Substitutions in a minibinder against a Nocardia peptidase inhibitor family I36 protein

The target is a Nocardia protein of peptidase inhibitor family I36, possibly a single domain of it, with this sequence: MFLVGAPEAAAAPSCPNGSVCMWTGANYTGRMLEWIPVVDSTSCVLTYPKGGAARSVVNRSGQSLTFWESSNCNGRHTNGATSFSDLGFDAYSVHWCRQC

Its site combines strands with neighbouring loops. The starting design, a helical minibinder of 94 residues, has this sequence: LNPRDLALLIALSIAQQILMSAESLEEGKKRIREAFPDEKLVKLFEEWADELDSPESFIKDLNEGIRSVLSGSEGFLSSERVKERFNALKEHFQ

This is the structural model for those sequences.
Amino acid sequence: MFLVGAPEAAAAPSCPNGSVCMWTGANYTGRMLEWIPVVDSTSCVLTYPKGGAARSVVNRSGQSLTFWESSNCNGRHTNGATSFSDLGFDAYSVHWCRQC
Amino acid sequence: LNPRDLALLIALSIAQQILMSAESLEEGKKRIREAFPDEKLVKLFEEWADELDSPESFIKDLNEGIRSVLSGSEGFLSSERVKERFNALKEHFQ
């Protein structure tokens, strides 16, 4: 698959319907891990060992997720948008959004 | 989804979530054993894991299984290895 190095967010790579796709680099670059979050849970979910923290995300799961800087769902976090060409931080954990 | 397919889907999803936070396949297997009281199910996951090198590779196989259940199609099962493991799990929930 092609790594997308373009600076604009409008050309996010395909992510299968139902999935969350997470990249280690900004702008959908680096290693990618696909996660299908079927079981709705209040537990904090870690993004490693999948080749490091997530830096860009496409969330097509239909579930609202918050990505967190720390490994325990603390620190900087995302708002409710479904696509991030650059989170602005490395996200080591993810949680179902409590305010969405 | 019928109840059997739903149970299979939930088991696959729980296993995948465990592996997302595991530092090794050995840690992943241990936590799967702790999460499921069903010894036969645990053995099926452990045997699948024993074919693999990393939690990431197991997550990828589990994605194929989850997609297969959701779509009703075996088209997402990329190899005979994954087909055999997925079908063994599916049979368990018959």

The site includes the target's strand from Met32 to Trp35, the loop residues Ile36 to Val39 that follow it, and a further stretch of loop from Cys44 to Lys50. All structures and binding outcomes here come from computed models of the complex, not from measurement. Each design is made from, and compared with, the best one so far, called the template.

Design 1 changes binder Leu19 to Ala, and predicted binding stays about the same. Both side chains only graze target Pro49 from helix 1, so the bulk of leucine appears to add little. The template keeps Leu19.

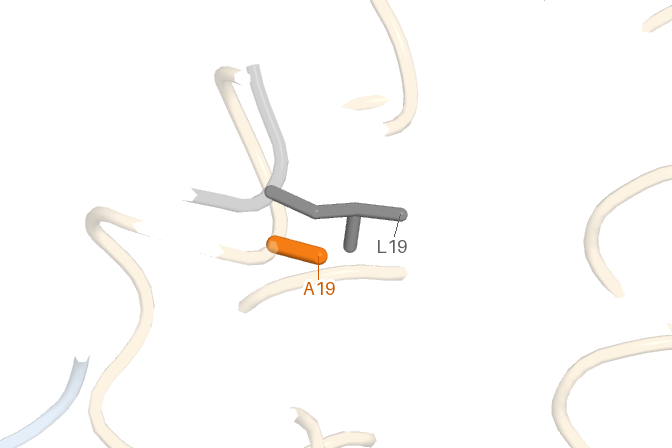
Binder Leu19 to Ala, with the old side chain gray and the new one orange; target residues, blue in close-ups, are too distant to appear here. Dashes in these pictures mark polar contacts in a single prediction; some don't hold up in repeat predictions, and the text doesn't count them.

Design 2 changes binder Gln16 to Trp, and computed binding goes down sharply. In helix 1, the glutamine lies against target Trp35 and hydrogen-bonds to the backbone of target Ile36. With tryptophan, the model cannot place the binder reliably. A large, rigid indole probably cannot reproduce the fit of the slender amide, and Gln16 stays.

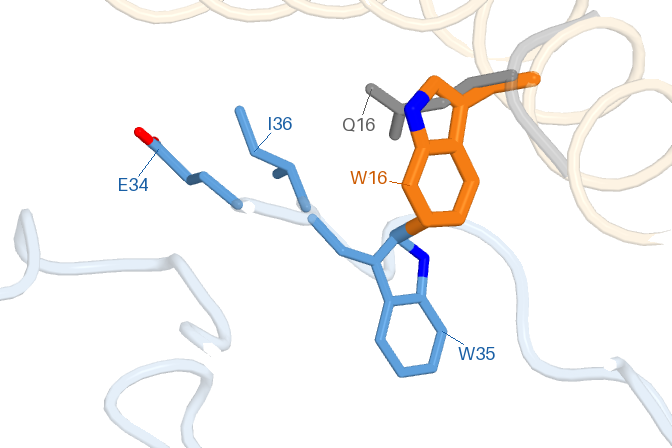
Binder Gln16 to Trp, beside target Glu34, Trp35 and Ile36.

Design 3, with binder Asn63 to Asp, is far less likely to bind, by the model. From helix 4, Asn63 hydrogen-bonds to the backbone of target Glu34 and rests against that residue and target Ile36. The variant has no dependable binding geometry and is dropped. Aspartate has nearly the same shape, but it lacks the amide's hydrogen-bond donor and brings a negative charge near Glu34, either of which could explain the loss.

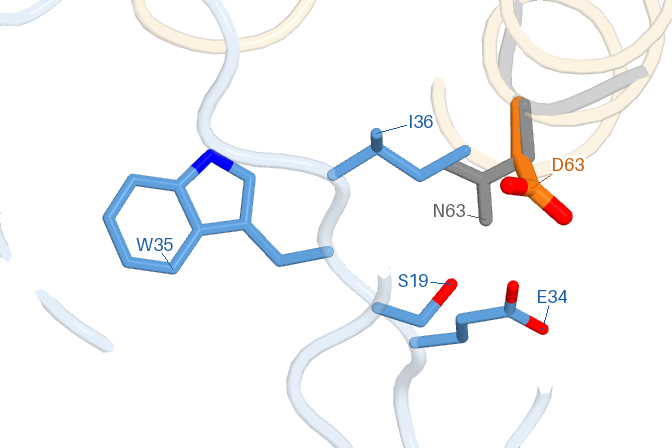
Binder Asn63 to Asp, laid onto the template's pose, with target Ser19, Glu34, Trp35 and Ile36.

In design 4, binder Arg67 to Phe makes predicted binding much weaker. The arginine, on helix 4, forms a salt bridge with target Glu34 and leans on target Ile36, whereas the variant's placement is uncertain. Phenylalanine offers nonpolar surface but no charge, which suggests that the ionic pairing matters. Arg67 is retained.

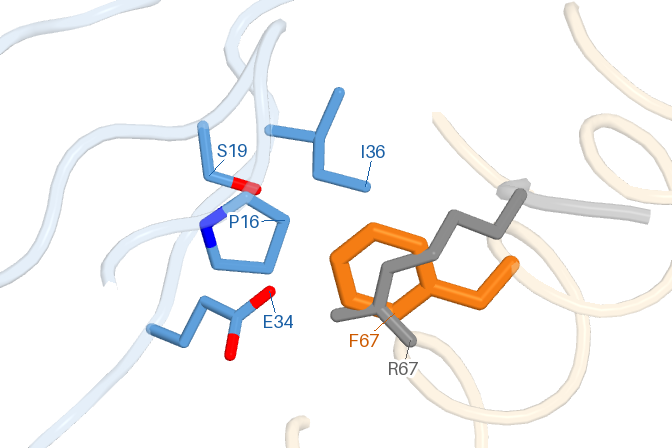
Binder Arg67 to Phe, near target Pro16, Ser19, Glu34 and Ile36.

Design 5 combines binder Lys30 to Arg with Ile66 to Met, and computed binding is essentially unchanged. Position 30, in helix 2, makes no consistent contact with the target as either residue. On helix 4, methionine sits against target Ile36 as isoleucine does, and elsewhere binder Ile10 gains contact with target Val39. The effects of the two substitutions cannot be separated here, and the pair is not adopted.

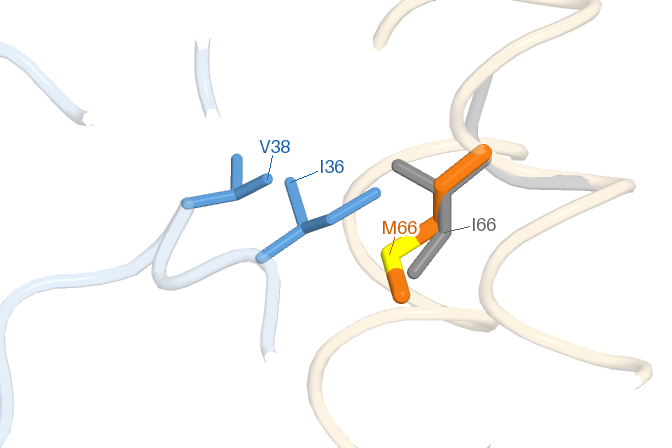
Binder Ile66 to Met, with target Ile36 and Val38.

Design 6 changes binder Ser21 to Met and is about as likely to bind as the template, by the model. The serine, in helix 1, rests on target Leu46, while methionine only brushes target Cys44, Val45 and Leu46. Binder Asn63 also loses its packing against target Glu34. The longer nonpolar side chain seems to find no snug seat on this loop, and the template is unchanged.

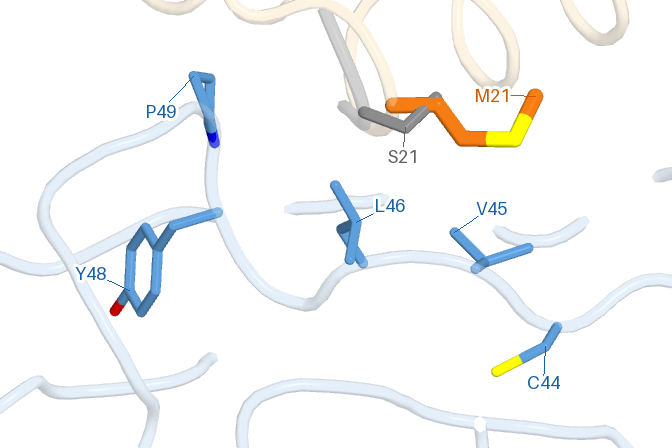
Binder Ser21 to Met, alongside target Cys44, Val45, Leu46, Tyr48 and Pro49.

With binder Arg67 to Gly in design 7, computed binding falls steeply. Glycine removes the side chain that pairs with target Glu34 and touches target Ile36, and no well-defined complex emerges. It may also loosen helix 4, although the similar result with phenylalanine points to the loss of arginine's polar interactions as a shared cause. Arg67 stays.

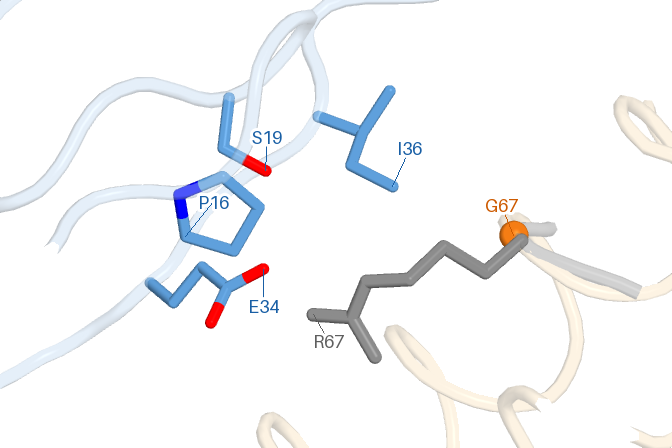
Binder Arg67 to Gly, with target Pro16, Ser19, Glu34 and Ile36.

Design 8 pairs binder Met20 to Glu with Ile66 to Ala, and predicted binding is far weaker. In the template, Met20 of helix 1 lies against target Trp35 and Val45, and Ile66 against target Ile36. The variant cannot be positioned with confidence and is set aside. Placing a charge on a nonpolar patch and trimming a hydrophobic contact could both be costly, but neither can be singled out.

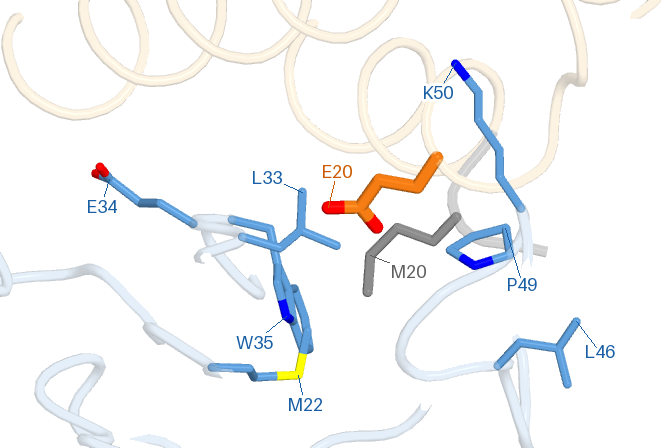
Binder Met20 to Glu, among target residues including Met22, Leu33, Trp35 and Leu46.

Design 9 pairs binder Gln17 to Asn with Gly75 to Ser, and computed binding goes up. Gln17, in helix 1, only skims target Trp35, Val39, Ser41, Val45 and Trp96. Asparagine, one methylene shorter, hydrogen-bonds to Trp35 and to the backbone of Val39. Binder position 75, in a loop, has no persistent target contact before or after. A better-placed amide is a plausible explanation, though no design isolates it. Both substitutions enter the template.

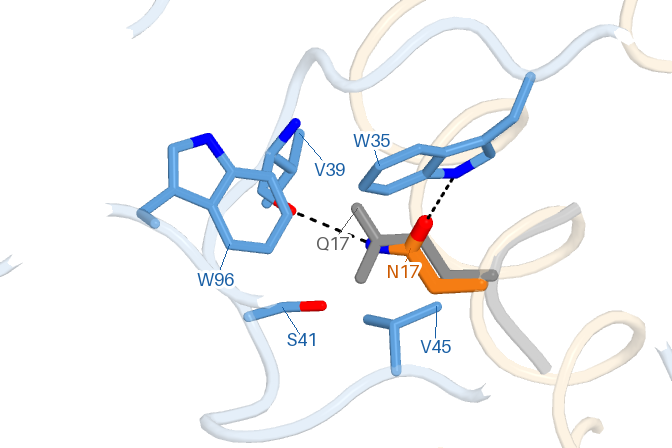
Binder Gln17 to Asn, with target Trp35, Val39, Ser41, Val45 and Trp96.

Design 10 changes binder Ile66 to Val, and predicted binding is weaker. Valine still meets target Ile36, so the contact partner alone does not explain the decline. Being one carbon smaller, it may cover that hydrophobic side chain less fully. The substitution is not kept.

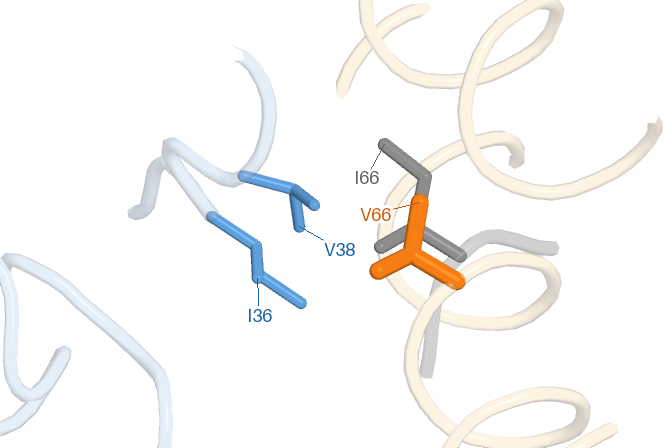
Binder Ile66 to Val, next to target Ile36 and Val38.

Design 11, with binder Gln16 to Phe, is much less likely to bind, by the model. The prediction settles on no trustworthy arrangement of the two proteins. A phenyl ring could in principle lie against target Trp35, but it cannot supply glutamine's hydrogen bond to the backbone of target Ile36, and it may be too wide. Gln16 remains.

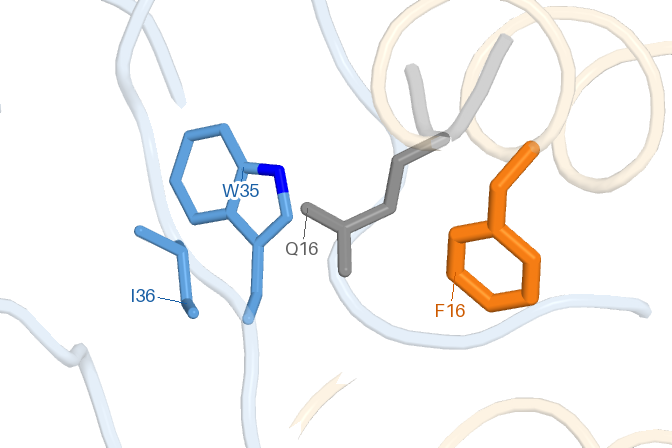
Binder Gln16 to Phe, laid onto the template's pose, with target Trp35 and Ile36.

In design 12, binder Gln16 to Met sends computed binding far down. The contacts with target Trp35 and Ile36 again give way to an uncertain complex, and the variant is discarded. Methionine is flexible and close to glutamine in size, so the missing amide is a likelier cause than excess bulk.

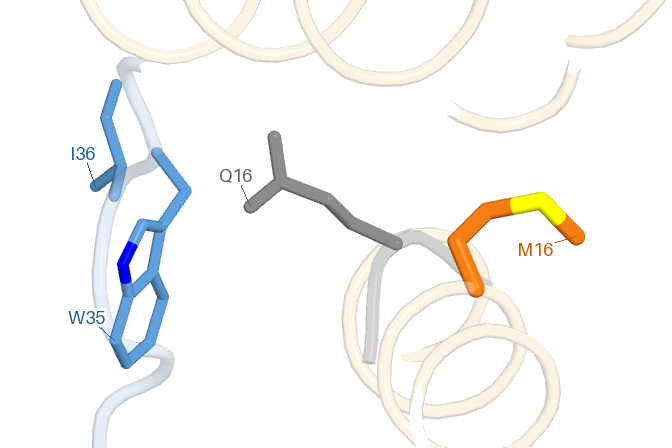
Binder Gln16 to Met, beside target Trp35 and Ile36.

Design 13 changes binder Met20 to Val, and predicted binding is much weaker. In the current template, methionine spans target Leu33, Trp35, Val45 and Thr47. Valine keeps the others but no longer reaches Val45, and binder Ile59 loses contact with target Pro49. Nonpolar character alone appears insufficient, as a short, branched side chain probably cannot fill the space between the target's strand and loop. Met20 is retained.

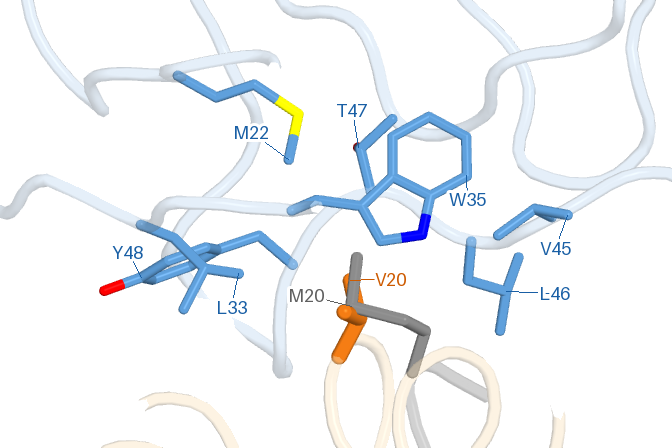
Binder Met20 to Val, among target residues including Leu33, Trp35, Val45 and Thr47.

Design 14, with binder Ser21 to Asn, is more likely to bind, by the model. Where serine simply rests on target Leu46, asparagine hydrogen-bonds to the backbone of target Cys44 and Leu46. Methionine brings no gain here in design 6, so the benefit seems to come from a polar group that reaches the loop's main chain rather than from size. Asn21 joins the template.

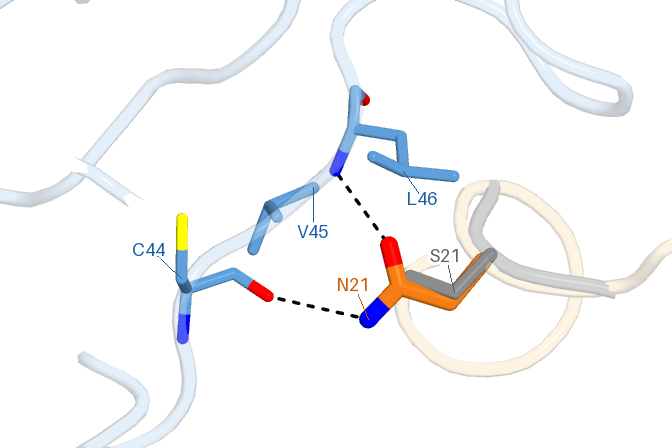
Binder Ser21 to Asn, with target Cys44, Val45 and Leu46.

Design 15 changes binder Ile66 to Met, and predicted binding is stronger. Both residues lie against target Ile36, so the contacts offer no clear reason, though a longer, flexible chain may fit it more closely. The same substitution gives no net gain in design 5, where it comes with Arg30 and without Asn17, Asn21 and Ser75, so its value may depend on the rest of the binder. Met66 is carried forward.

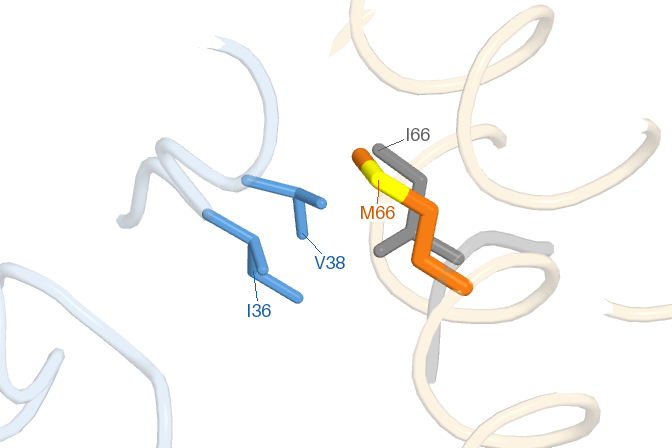
Binder Ile66 to Met, beside target Ile36 and Val38.

Design 16 changes binder Gln16 to His, and computed binding drops sharply. Histidine keeps the contact with target Trp35 but loses the hydrogen bond to the backbone of target Ile36. Together with the tryptophan, phenylalanine and methionine results, this suggests that the bond depends on the reach and geometry of glutamine, which even a polar ring does not match. Gln16 stays.

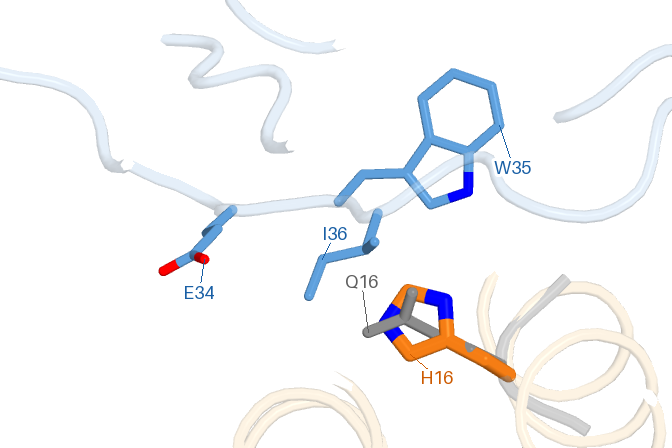
Binder Gln16 to His, with target Glu34, Trp35 and Ile36.

The best overall is design 15, whose predicted binding is far stronger than that of the starting design and whose interface is modelled with confidence. It carries Gln17 to Asn, Ser21 to Asn, Ile66 to Met and Gly75 to Ser, giving this sequence: LNPRDLALLIALSIAQNILMNAESLEEGKKRIREAFPDEKLVKLFEEWADELDSPESFIKDLNEGMRSVLSGSESFLSSERVKERFNALKEHFQ

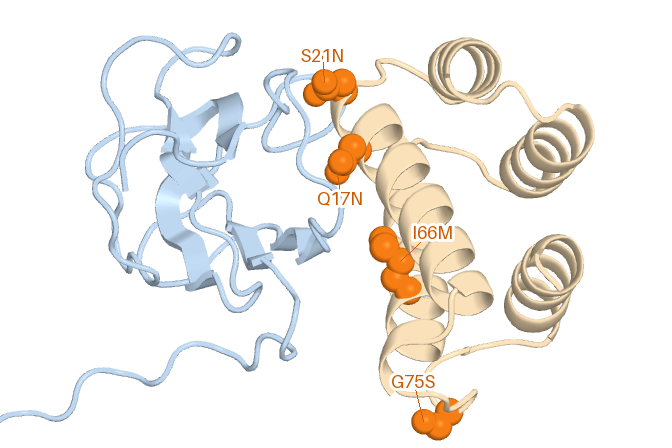
The whole final complex, with the target pale blue, the binder pale orange and the side chains that differ from the start as orange spheres.

For this target, the predictions favor a binder whose amide side chains meet exposed backbone: Gln16 at target Ile36, Asn21 at target Cys44 and Leu46, and Asn63 at target Glu34. Asn17 at target Val39 fits the pattern, though it is tested only together with Ser75. They also favor arginine at binder position 67, which in the final complex pairs with target Glu34, hydrogen-bonds to target Ser19 and rests on target Pro16. Long, flexible nonpolar side chains do best at binder position 20, over target Leu33, Trp35 and Val45, and, in the final background, at position 66, over target Ile36.

Other modelled contacts are untested by substitution. Binder Leu9, Ile10, Ser13 and Ile14 line target Val38 and Val39, binder Pro55 and Ile59 meet target Pro49, and binder Glu56 forms a salt bridge with target Arg31. The binder changes that the predictions disfavor are replacing Gln16, putting an acid at position 63, removing the charged side chain at 67, and shortening the hydrophobic side chains at 20 or 66.